The target is a DNA-binding helix-turn-helix protein from Bifidobacterium vansinderenii, possibly a single domain of it.

Target sequence: MVRNEQLPPVSGTARAIATFIKADAEQKDVSIADLARALGKARSYASIRYNGLKTWSFDDVDSIAPILGYPDGMSLLRKADQSRLS

Starting antibody Fv, numbered sequentially along each chain: VH: QVQLQESGPGLVKPSETLSLTCTVSGYSITGKGMWNWIRQPFGKGLEWMGYIDLYGFTSFNPSLKNRVTISRDTSKNQFSLKLSSVTAADTAVYYCARNTKRTGMEYWGQGTTVTVSS VL: DIQMTQSPSSLSASVGDRVTITCRASQDIFDRLNWYQQKPGKAPKLLIYYADNLQSGVPSRFSGSGSGTDYTFTISSLQPEDIATYFCQQNYGDPLTFGGGTKLEIK

The predicted pose of the binder on its target:
Amino acid sequence: MVRNEQLPPVSGTARAIATFIKADAEQKDVSIADLARALGKARSYASIRYNGLKTWSFDDVDSIAPILGYPDGMSLLRKADQSRLS
Amino acid sequence: QVQLQESGPGLVKPSETLSLTCTVSGYSITGKGMWNWIRQPFGKGLEWMGYIDLYGFTSFNPSLKNRVTISRDTSKNQFSLKLSSVTAADTAVYYCARNTKRTGMEYWGQGTTVTVSS
Amino acid sequence: DIQMTQSPSSLSASVGDRVTITCRASQDIFDRLNWYQQKPGKAPKLLIYYADNLQSGVPSRFSGSGSGTDYTFTISSLQPEDIATYFCQQNYGDPLTFGGGTKLEIK
């Protein structure tokens, strides 16, 4: 496992999206394991992205949108952007 | 203890707007979860109408063709339903309920009957 | 939309019988399947959440199982107070959808 300090930094947008997804999942009672299952990926894949150490891909966002209550990834991203402004 | 209670008129004329309020006690509507409206015509199944989440964003059942509005008043700890252009088909018991994505709807109001009739 | 197909629509059984109700989702719902009991004139009551977790205060004769698209609700030994209509509900994708219900009666 690569230590967190050795991973390349993600963009400001990627961090903002990860921060929103983490907060939203916590408030909707969706675990990292739940996100991984929705993705069809290992828990570690989801954990690194959940914690903002790697970028959620657009495909990832589309895959997790339903479990967070969004019809698609664009709707999730729209809500993330709106939450950032408040 | 968390309690939800529906209130509003029991009789609505066709083409008018149905308006209901859910009063929540024992928990803040800005807390965890989503705040739902569900209806049930007499002797029939349950139909999810929509929810408002903890941030105030809404999701609606597309089968209701944009006739649904859900709003909240956080100072009164209430959320409300409006259903426009009602017909006899909208006669039902209306429930409010709170869920999370893991736990489902563990808290429900008692239900309020709304009849659409001339 | 995720359709929930619940069967049977009605069921008559004797006290002590094992009762089984099924729900099939039109797509994978990742165990986001809940079961509710509704008695006449009352709001639904959550019994089982996340496919197989028993809600607090619910008797252990109630259980759930399944995964993917196929889910099962079981009453291990039917009691007279279990007369009700039972509904499944998927909590994965919007719109949230319910099964058609199963009306359970005692012989």

All structures and binding effects here are predictions rather than measurements, and they may be mistaken.

The first candidate puts tyrosine in place of VH Lys32, in CDR-H1, and is predicted to be very harmful. In the starting design, the lysine lies against the target's Gln27. With tyrosine there, the model cannot place the antibody reliably, so there are no new contacts to compare. A rigid, uncharged ring may suit this polar spot less well than a flexible, positive chain. The starting design remains the incumbent.

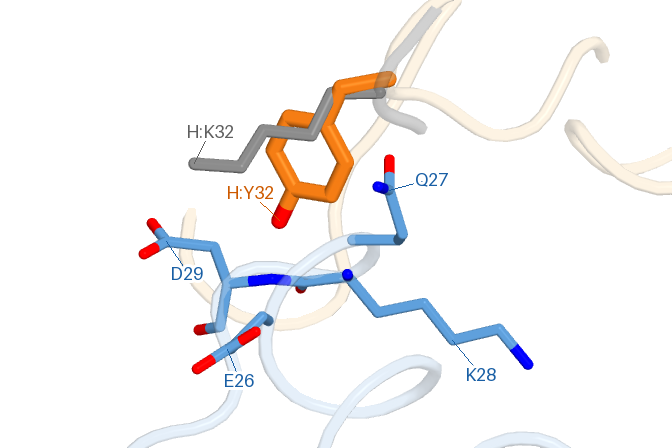
Tyrosine in place of VH Lys32 near target Gln27, Lys28 and Asp29, with the old side chain in gray, the new one in orange and the target's residues in blue. In every panel, a dashed line is a polar contact in that particular model; the description keeps to bonds found in a majority of the models.

Aspartate in place of VH Phe57, in CDR-H2, ranks lower than the incumbent. The phenylalanine rests against target Lys79 and Gln82, whereas the aspartate makes a salt bridge to Lys79 and gives up the packing. VH Tyr55 and VL Tyr50 gain some contacts, but VH Met34 and Asp53 both lose hold of target Lys28, and VH Tyr51 loses its hydrogen bond to the backbone of target Gly69. A lysine offers a long hydrocarbon stem as well as a charge, and covering that stem with a ring seems to be worth more here than pairing with the tip.

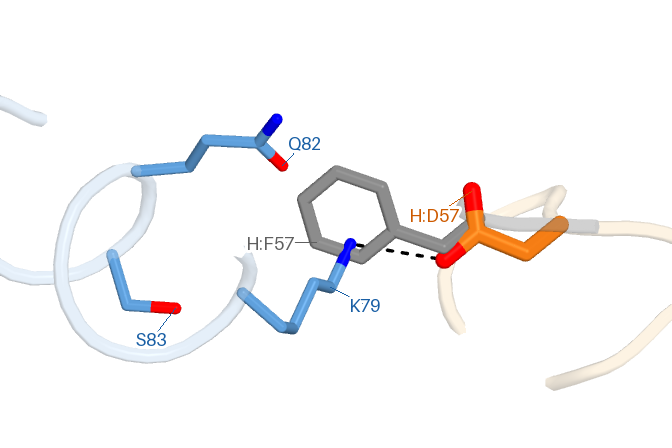
Aspartate in place of VH Phe57, beside target Lys79, Gln82 and Ser83.

The next candidate has alanine in place of VL Tyr50 and histidine in place of VL Tyr92. Together they are expected to reduce affinity. Tyr50, in CDR-L2, hydrogen bonds to target Asp34 and Arg37, and alanine has no lasting contact with the target. Tyr92, in CDR-L3, covers target Pro66 and Ile67, which the smaller, more polar histidine only grazes. VH Lys101 also stops packing against target Lys28. Both replacements remove contacts, so either could account for the result, and neither is kept.

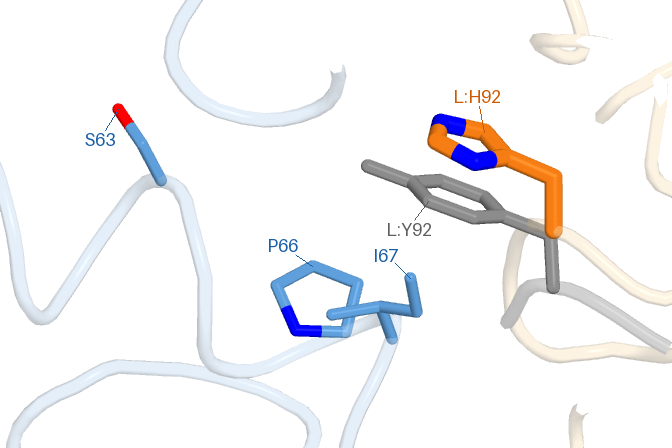
Histidine in place of VL Tyr92, with target Ser63, Pro66 and Ile67.

With methionine in place of VL Phe30, in CDR-L1, the antibody is less likely to bind, by the model. Both side chains lie against target Arg37 and Ala38. The backbone hydrogen bond from this position to Arg37 disappears, while VH Tyr55 picks up a contact with target Phe20. These small shifts do not clearly explain the result. One possibility is that a flexible, unbranched side chain pays more to settle on this helix surface. Phe30 stays.

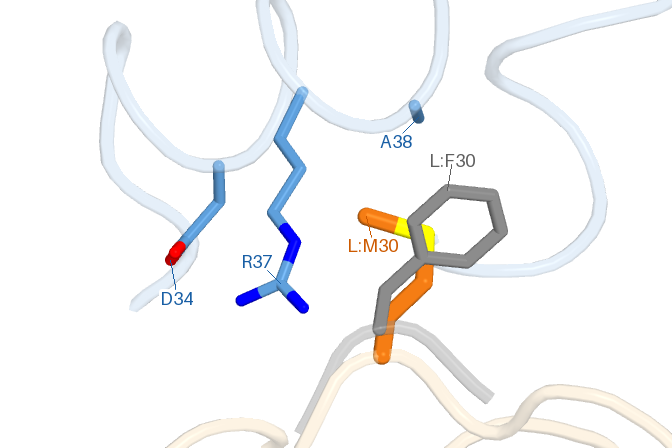
Methionine in place of VL Phe30, next to target Asp34, Arg37 and Ala38.

Glycine in place of VL Phe30, combined with isoleucine in place of VL Asp31, ranks far lower. In the incumbent, these neighbours both engage target Arg37: Phe30 through packing and a backbone hydrogen bond, Asp31 through packing and a salt bridge. The candidate yields no trustworthy model of the complex. Glycine removes a side chain and loosens the loop, and isoleucine removes the countercharge, so the pair plausibly leaves Arg37 without a good partner.

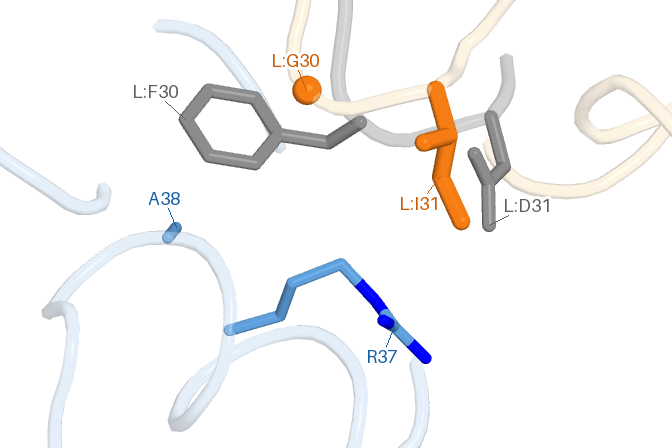
Glycine and isoleucine in place of VL Phe30 and Asp31, by target Arg37 and Ala38.

Phenylalanine in place of VH Leu54, combined with leucine in place of VL Phe30, is predicted to be helpful. Each new residue keeps its predecessor's partners: VH Phe54 lies against target Gln27, and VL Leu30 against target Arg37 and Ala38. The wider change is in CDR-H2, where VH Tyr55 now reaches target Phe20 and Ser83, and VH Phe57 also reaches Phe20. This extra packing may be the benefit, though it cannot be assigned to either replacement.

Two hydrogen bonds go missing, from VH Tyr51 to target Gly69 and from the backbone of VL position 30 to target Arg37. The methionine candidate lost the latter too, so that loss alone does not decide the ranking. This candidate becomes the incumbent.

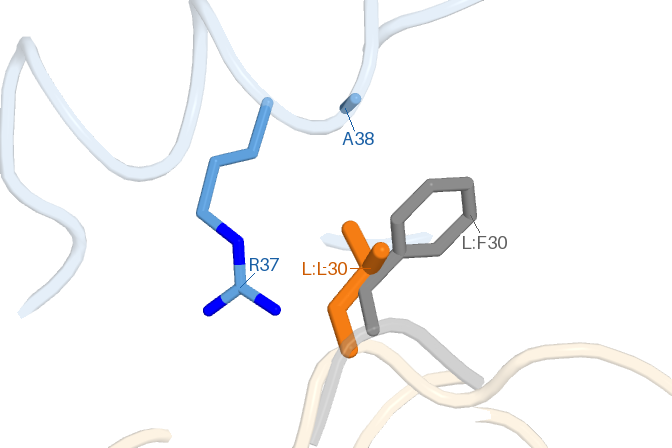
Leucine in place of VL Phe30, alongside target Arg37 and Ala38.

Phenylalanine in place of VL Arg32, in CDR-L1, is expected to enhance affinity. The arginine packs against target Asp34 and Ile67 and forms a salt bridge with Asp34, but it also brings a positive charge close to target Arg37. Phenylalanine keeps the packing without that repulsion, and its ring suits the nonpolar Ile67. Meanwhile, VH Arg102 takes over the salt bridge to Asp34 and adds a hydrogen bond to target Ser31. The likely lesson is that a salt bridge can be worth giving up when its charge sits badly and another residue can supply it. Phe32 joins the incumbent.

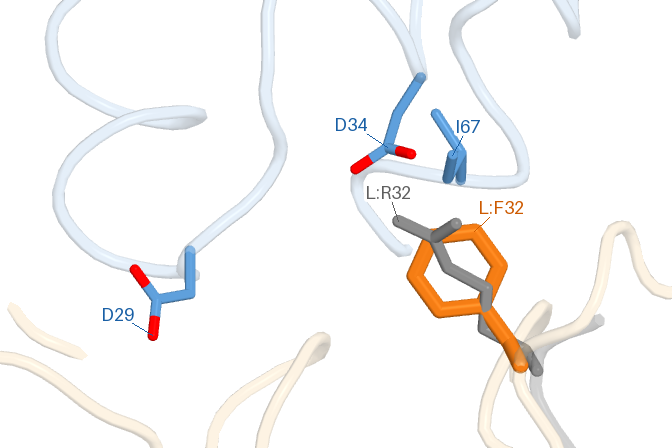
Phenylalanine in place of VL Arg32, among target Asp29, Asp34 and Ile67.

A candidate with leucine in place of both VH Phe57 and VL Asp31 ranks lower. Phe57 by now spans target Phe20, Lys79, Gln82 and Ser83, and leucine retains only Lys79. At VL position 31, the salt bridge to target Arg37 goes, with nothing durable to replace it. VL Leu30 loses the backbone hydrogen bond to Arg37 that it has in the current incumbent, and VH Arg102 ends up near that same positive residue. The salt bridge from VH Asp53 to target Lys28 and the contact from VH Tyr55 to Ser83 are lost as well. Reduced coverage and poorer charge balance could both contribute, and the incumbent stands.

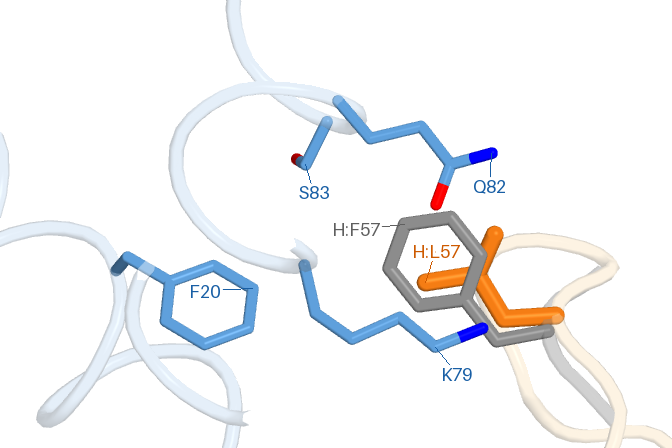
Leucine in place of VH Phe57, with target Phe20, Lys79, Gln82 and Ser83.

Leucine in place of VH Tyr55, together with arginine in place of VL Gly93, makes the antibody more likely to bind, by the model. Tyr55 contacts target Phe20, Asp24 and Ser83, while leucine only skims Phe20 and Ser83. Its neighbours engage more closely, with VH Phe54 extending onto target Asp24 and Lys28, and VH Asp53 packing against Lys28. In CDR-L3, Gly93 hardly reaches target Pro66, but arginine lies against it.

VH Phe57 lets go of Phe20, and VL Asp94 of target Gly69. The gain may come from a closer fit around Lys28, from the new cover on Pro66, or from both. Both replacements are carried forward.

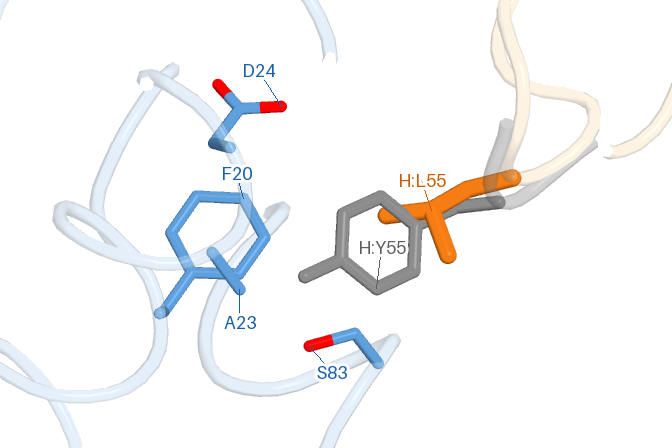
Leucine in place of VH Tyr55, near target Phe20, Ala23, Asp24 and Ser83.

Glutamate in place of VH Lys101, paired with tryptophan in place of VL Tyr50, is predicted to be strongly harmful. Lys101, in CDR-H3, makes a backbone-to-backbone hydrogen bond with target Lys28 and rests on target Val30, and Tyr50 bonds to target Asp34 and Arg37. The model finds no dependable arrangement for the candidate. Glutamate reverses a charge near target Asp29 and Asp34, and tryptophan is bulkier than tyrosine and lacks its hydroxyl. Either could be disruptive, and both are dropped.

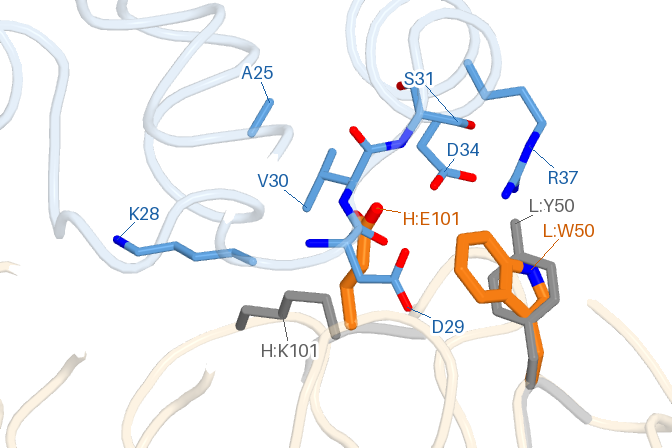
Glutamate in place of VH Lys101 and tryptophan in place of VL Tyr50, laid onto the incumbent's pose near target Lys28, Asp29, Val30, Asp34 and Arg37.

Isoleucine in place of VL Tyr92 is predicted to be harmless, ranking about level with the incumbent. The tyrosine sits against target Ile67, whereas isoleucine makes only glancing contact with Pro66 and Ile67. Elsewhere, VH Phe57 regains target Phe20. Close packing at position 92 therefore seems dispensable in this design. That hints that losing VL Tyr50 hurt the earlier alanine and histidine candidate, although both the residue at 92 and the background differ. With no gain, Tyr92 stays.

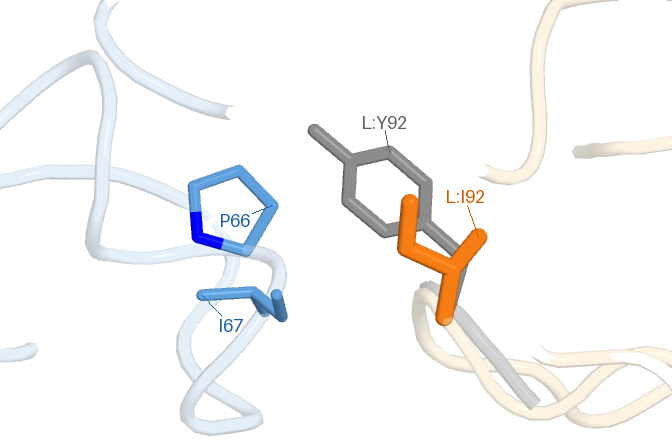
Isoleucine in place of VL Tyr92, facing target Pro66 and Ile67.

Alanine in place of VH Phe54, along with phenylalanine in place of VH Met105, leaves expected affinity about the same. Phe54 covers target Asp24, Gln27 and Lys28. Alanine keeps only Gln27, but adds a backbone hydrogen bond to it, and VH Asp53 and Leu55 also close in on that glutamine. VH Thr100 loses its hydrogen bond to target Asp29. Neither residue at position 105, in CDR-H3, holds a contact with the target. CDR-H2 appears able to make up for the missing ring by regrouping around Gln27. The incumbent is unchanged.

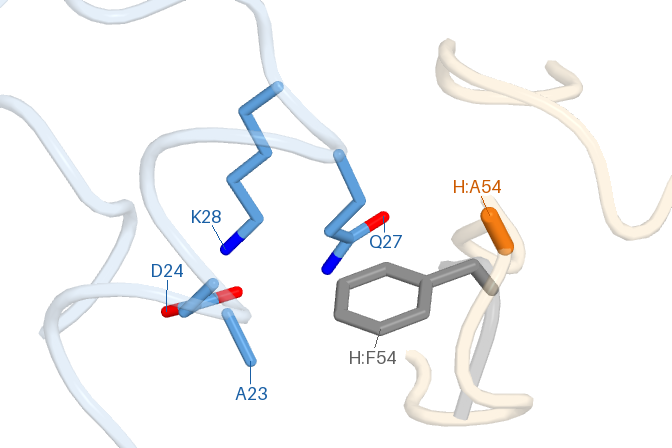
Alanine in place of VH Phe54, beside target Ala23, Asp24, Gln27 and Lys28.

Glutamine in place of VH Glu106, also in CDR-H3, is predicted to be harmless. Neither residue has a persistent contact with the target, so the charge here seems to matter little. The replacement brings no advantage and is not kept.

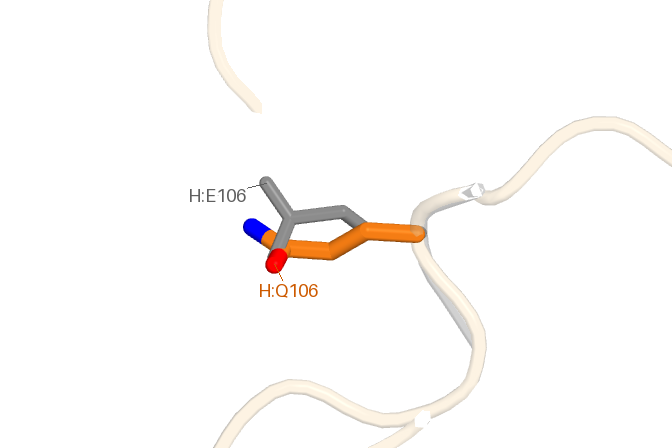
Glutamine in place of VH Glu106, with no target residue near enough to be drawn.

Valine in place of VH Lys101 and serine in place of VL Asp31 together rank far lower. Valine preserves the backbone bond to target Lys28 and the contact with target Val30. Asp31 only brushes target Arg37 in this incumbent, and serine does not engage the target. The visible damage is elsewhere: VL Leu30 loses both its packing and its hydrogen bond with Arg37, VH Arg102 comes near Arg37's like charge, and VH Asp53 no longer packs against Lys28. Asp31 may help by offsetting positive charge around Arg37 even without a close bond, but the loss of the lysine could also contribute. Both original residues stay.

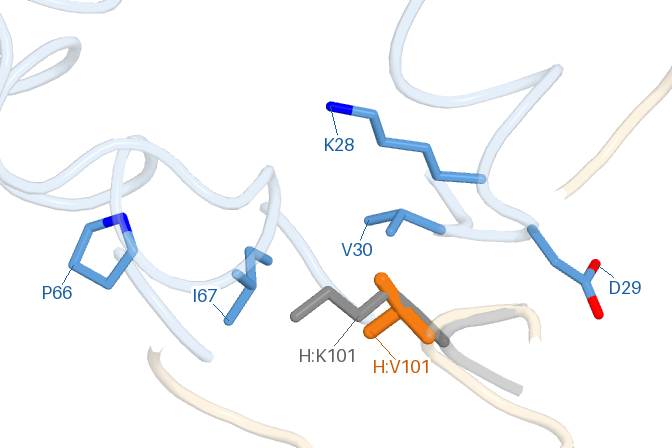
Valine in place of VH Lys101, among target Lys28, Asp29, Val30, Pro66 and Ile67.

Isoleucine in place of VH Phe57, with glutamine in place of VL Arg93, is expected to reduce affinity. Position 57 still meets target Lys79 and position 93 still meets target Pro66, so the contacts do not explain the drop. This is the third candidate to rank lower without a ring at 57, which suggests a preference for an aromatic there, though only the aspartate was tried alone. Neither replacement is kept.

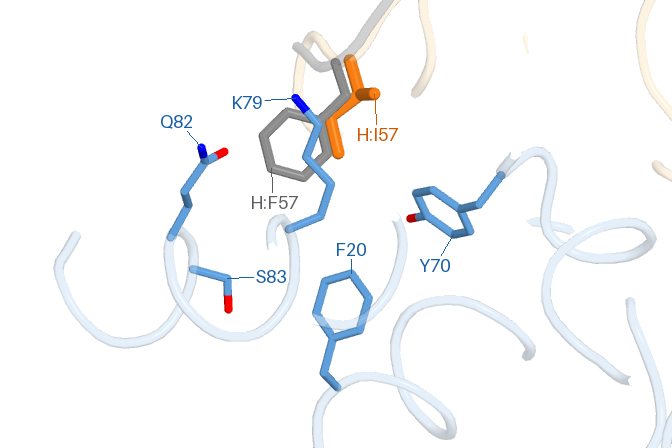
Isoleucine in place of VH Phe57, near target Phe20, Tyr70, Lys79, Gln82 and Ser83.

With serine in place of VH Tyr51 and glutamine in place of VH Arg102, the antibody is much less likely to bind, by the model. Tyr51 has only a faint contact with target Gly69, which serine loses. Arg102 lies against target Asp29 and forms a salt bridge with target Asp34. Glutamine keeps the Asp29 contact but offers Asp34 only a neutral hydrogen bond. Losing a positive charge between two aspartates is a plausible cause, though removing the large tyrosine could also unsettle CDR-H2. The incumbent holds.

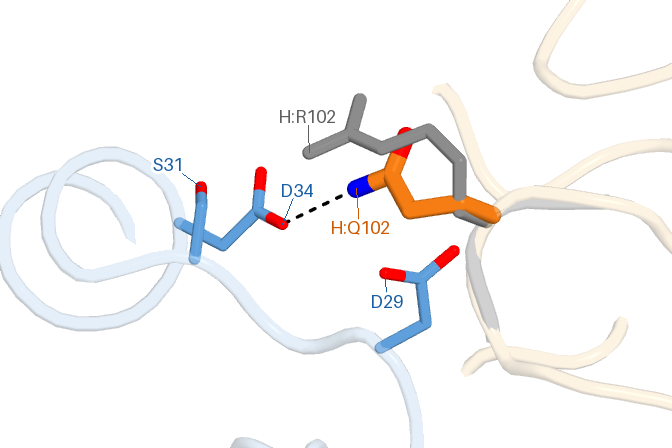
Glutamine in place of VH Arg102, with target Asp29, Ser31 and Asp34.

Isoleucine in place of VH Arg102, combined with tyrosine in place of VL Arg93, is predicted to be very harmful. In the incumbent, Arg102 engages target Asp29 and Asp34, and Arg93 covers target Pro66. The model gives no credible placement for the candidate. Isoleucine can neither pair with an aspartate nor hydrogen bond through its side chain, so the result fits a need for positive charge at 102, but the tyrosine's share is unknown. Both arginines stay.

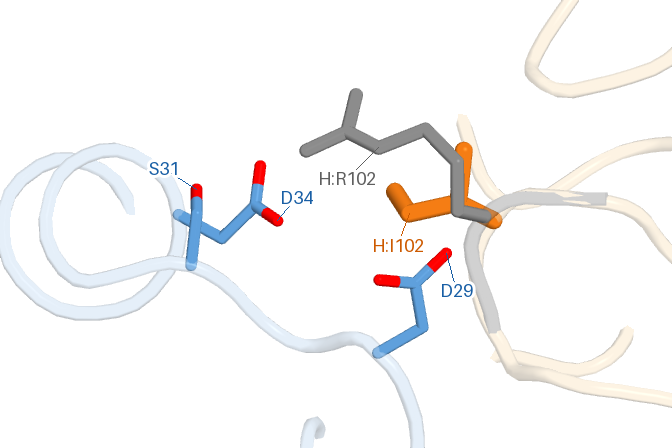
Isoleucine in place of VH Arg102, by target Asp29, Ser31 and Asp34.

Alanine in place of VH Phe54, this time with valine in place of VH Lys101, ranks lower. As before, Ala54 trades the ring's broad coverage for a backbone hydrogen bond to target Gln27, and VH Asp53 and Leu55 gather around that residue. Valine keeps the links to target Lys28 and Val30 and even reaches target Ile67. Because Ala54 was tolerated alongside VH Phe105, suspicion falls on the valine. The contacts show no loss at 101, so the lysine may contribute through its charge or its effect on loop shape. This candidate is also set aside.

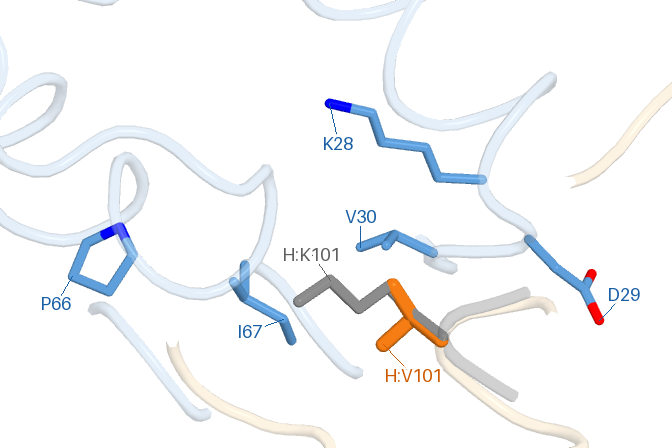
Valine in place of VH Lys101, next to target Lys28, Asp29, Val30, Pro66 and Ile67.

The best design overall is the incumbent, which ranks far higher than the starting design and has a confidently predicted interface. It carries phenylalanine in place of VH Leu54, leucine in place of VH Tyr55, leucine in place of VL Phe30, phenylalanine in place of VL Arg32 and arginine in place of VL Gly93.

Final sequence: VH: QVQLQESGPGLVKPSETLSLTCTVSGYSITGKGMWNWIRQPFGKGLEWMGYIDFLGFTSFNPSLKNRVTISRDTSKNQFSLKLSSVTAADTAVYYCARNTKRTGMEYWGQGTTVTVSS VL: DIQMTQSPSSLSASVGDRVTITCRASQDILDFLNWYQQKPGKAPKLLIYYADNLQSGVPSRFSGSGSGTDYTFTISSLQPEDIATYFCQQNYRDPLTFGGGTKLEIK

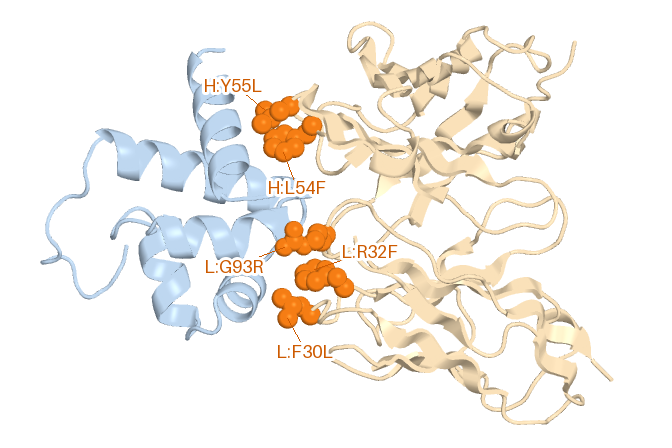
The whole final complex, with the target in pale blue, the antibody in pale orange and the side chains that differ from the start as orange spheres.

The predictions favor a binder that grips the target from Gln27 to Val30, where a helix runs into a loop. VH Gly33 and Lys101 bond backbone to backbone with Gln27 and Lys28, VH Met34 and Phe54 cover Lys28, VH Asp53 pairs with its charge, and VH Thr100 hydrogen bonds to Asp29. Positive side chains are favored at VH 32, 101 and 102. In the final model, Lys32 pairs with target Asp29 and Arg102 with target Asp34, and every candidate that replaces one of the three ranks lower, although only position 32 was changed alone.

Around target Arg37, the predictions favor a nonpolar residue such as leucine at VL 30, an acid at VL 31 and a hydrogen-bonding tyrosine at VL 50. The best-isolated gain is a neutral ring at VL 32, against target Asp34 and Ile67. An aromatic at VH 57 appears to suit target Lys79, and arginine at VL 93 covers target Pro66. VH 54, 105 and 106 and VL 92 tolerate at least some change. The things to avoid, by the model, are stripping positive charge from beside the target's Asp29 and Asp34, placing it close to Arg37, removing the acid at VL 31, and trading the ring at VH 57 for a salt bridge.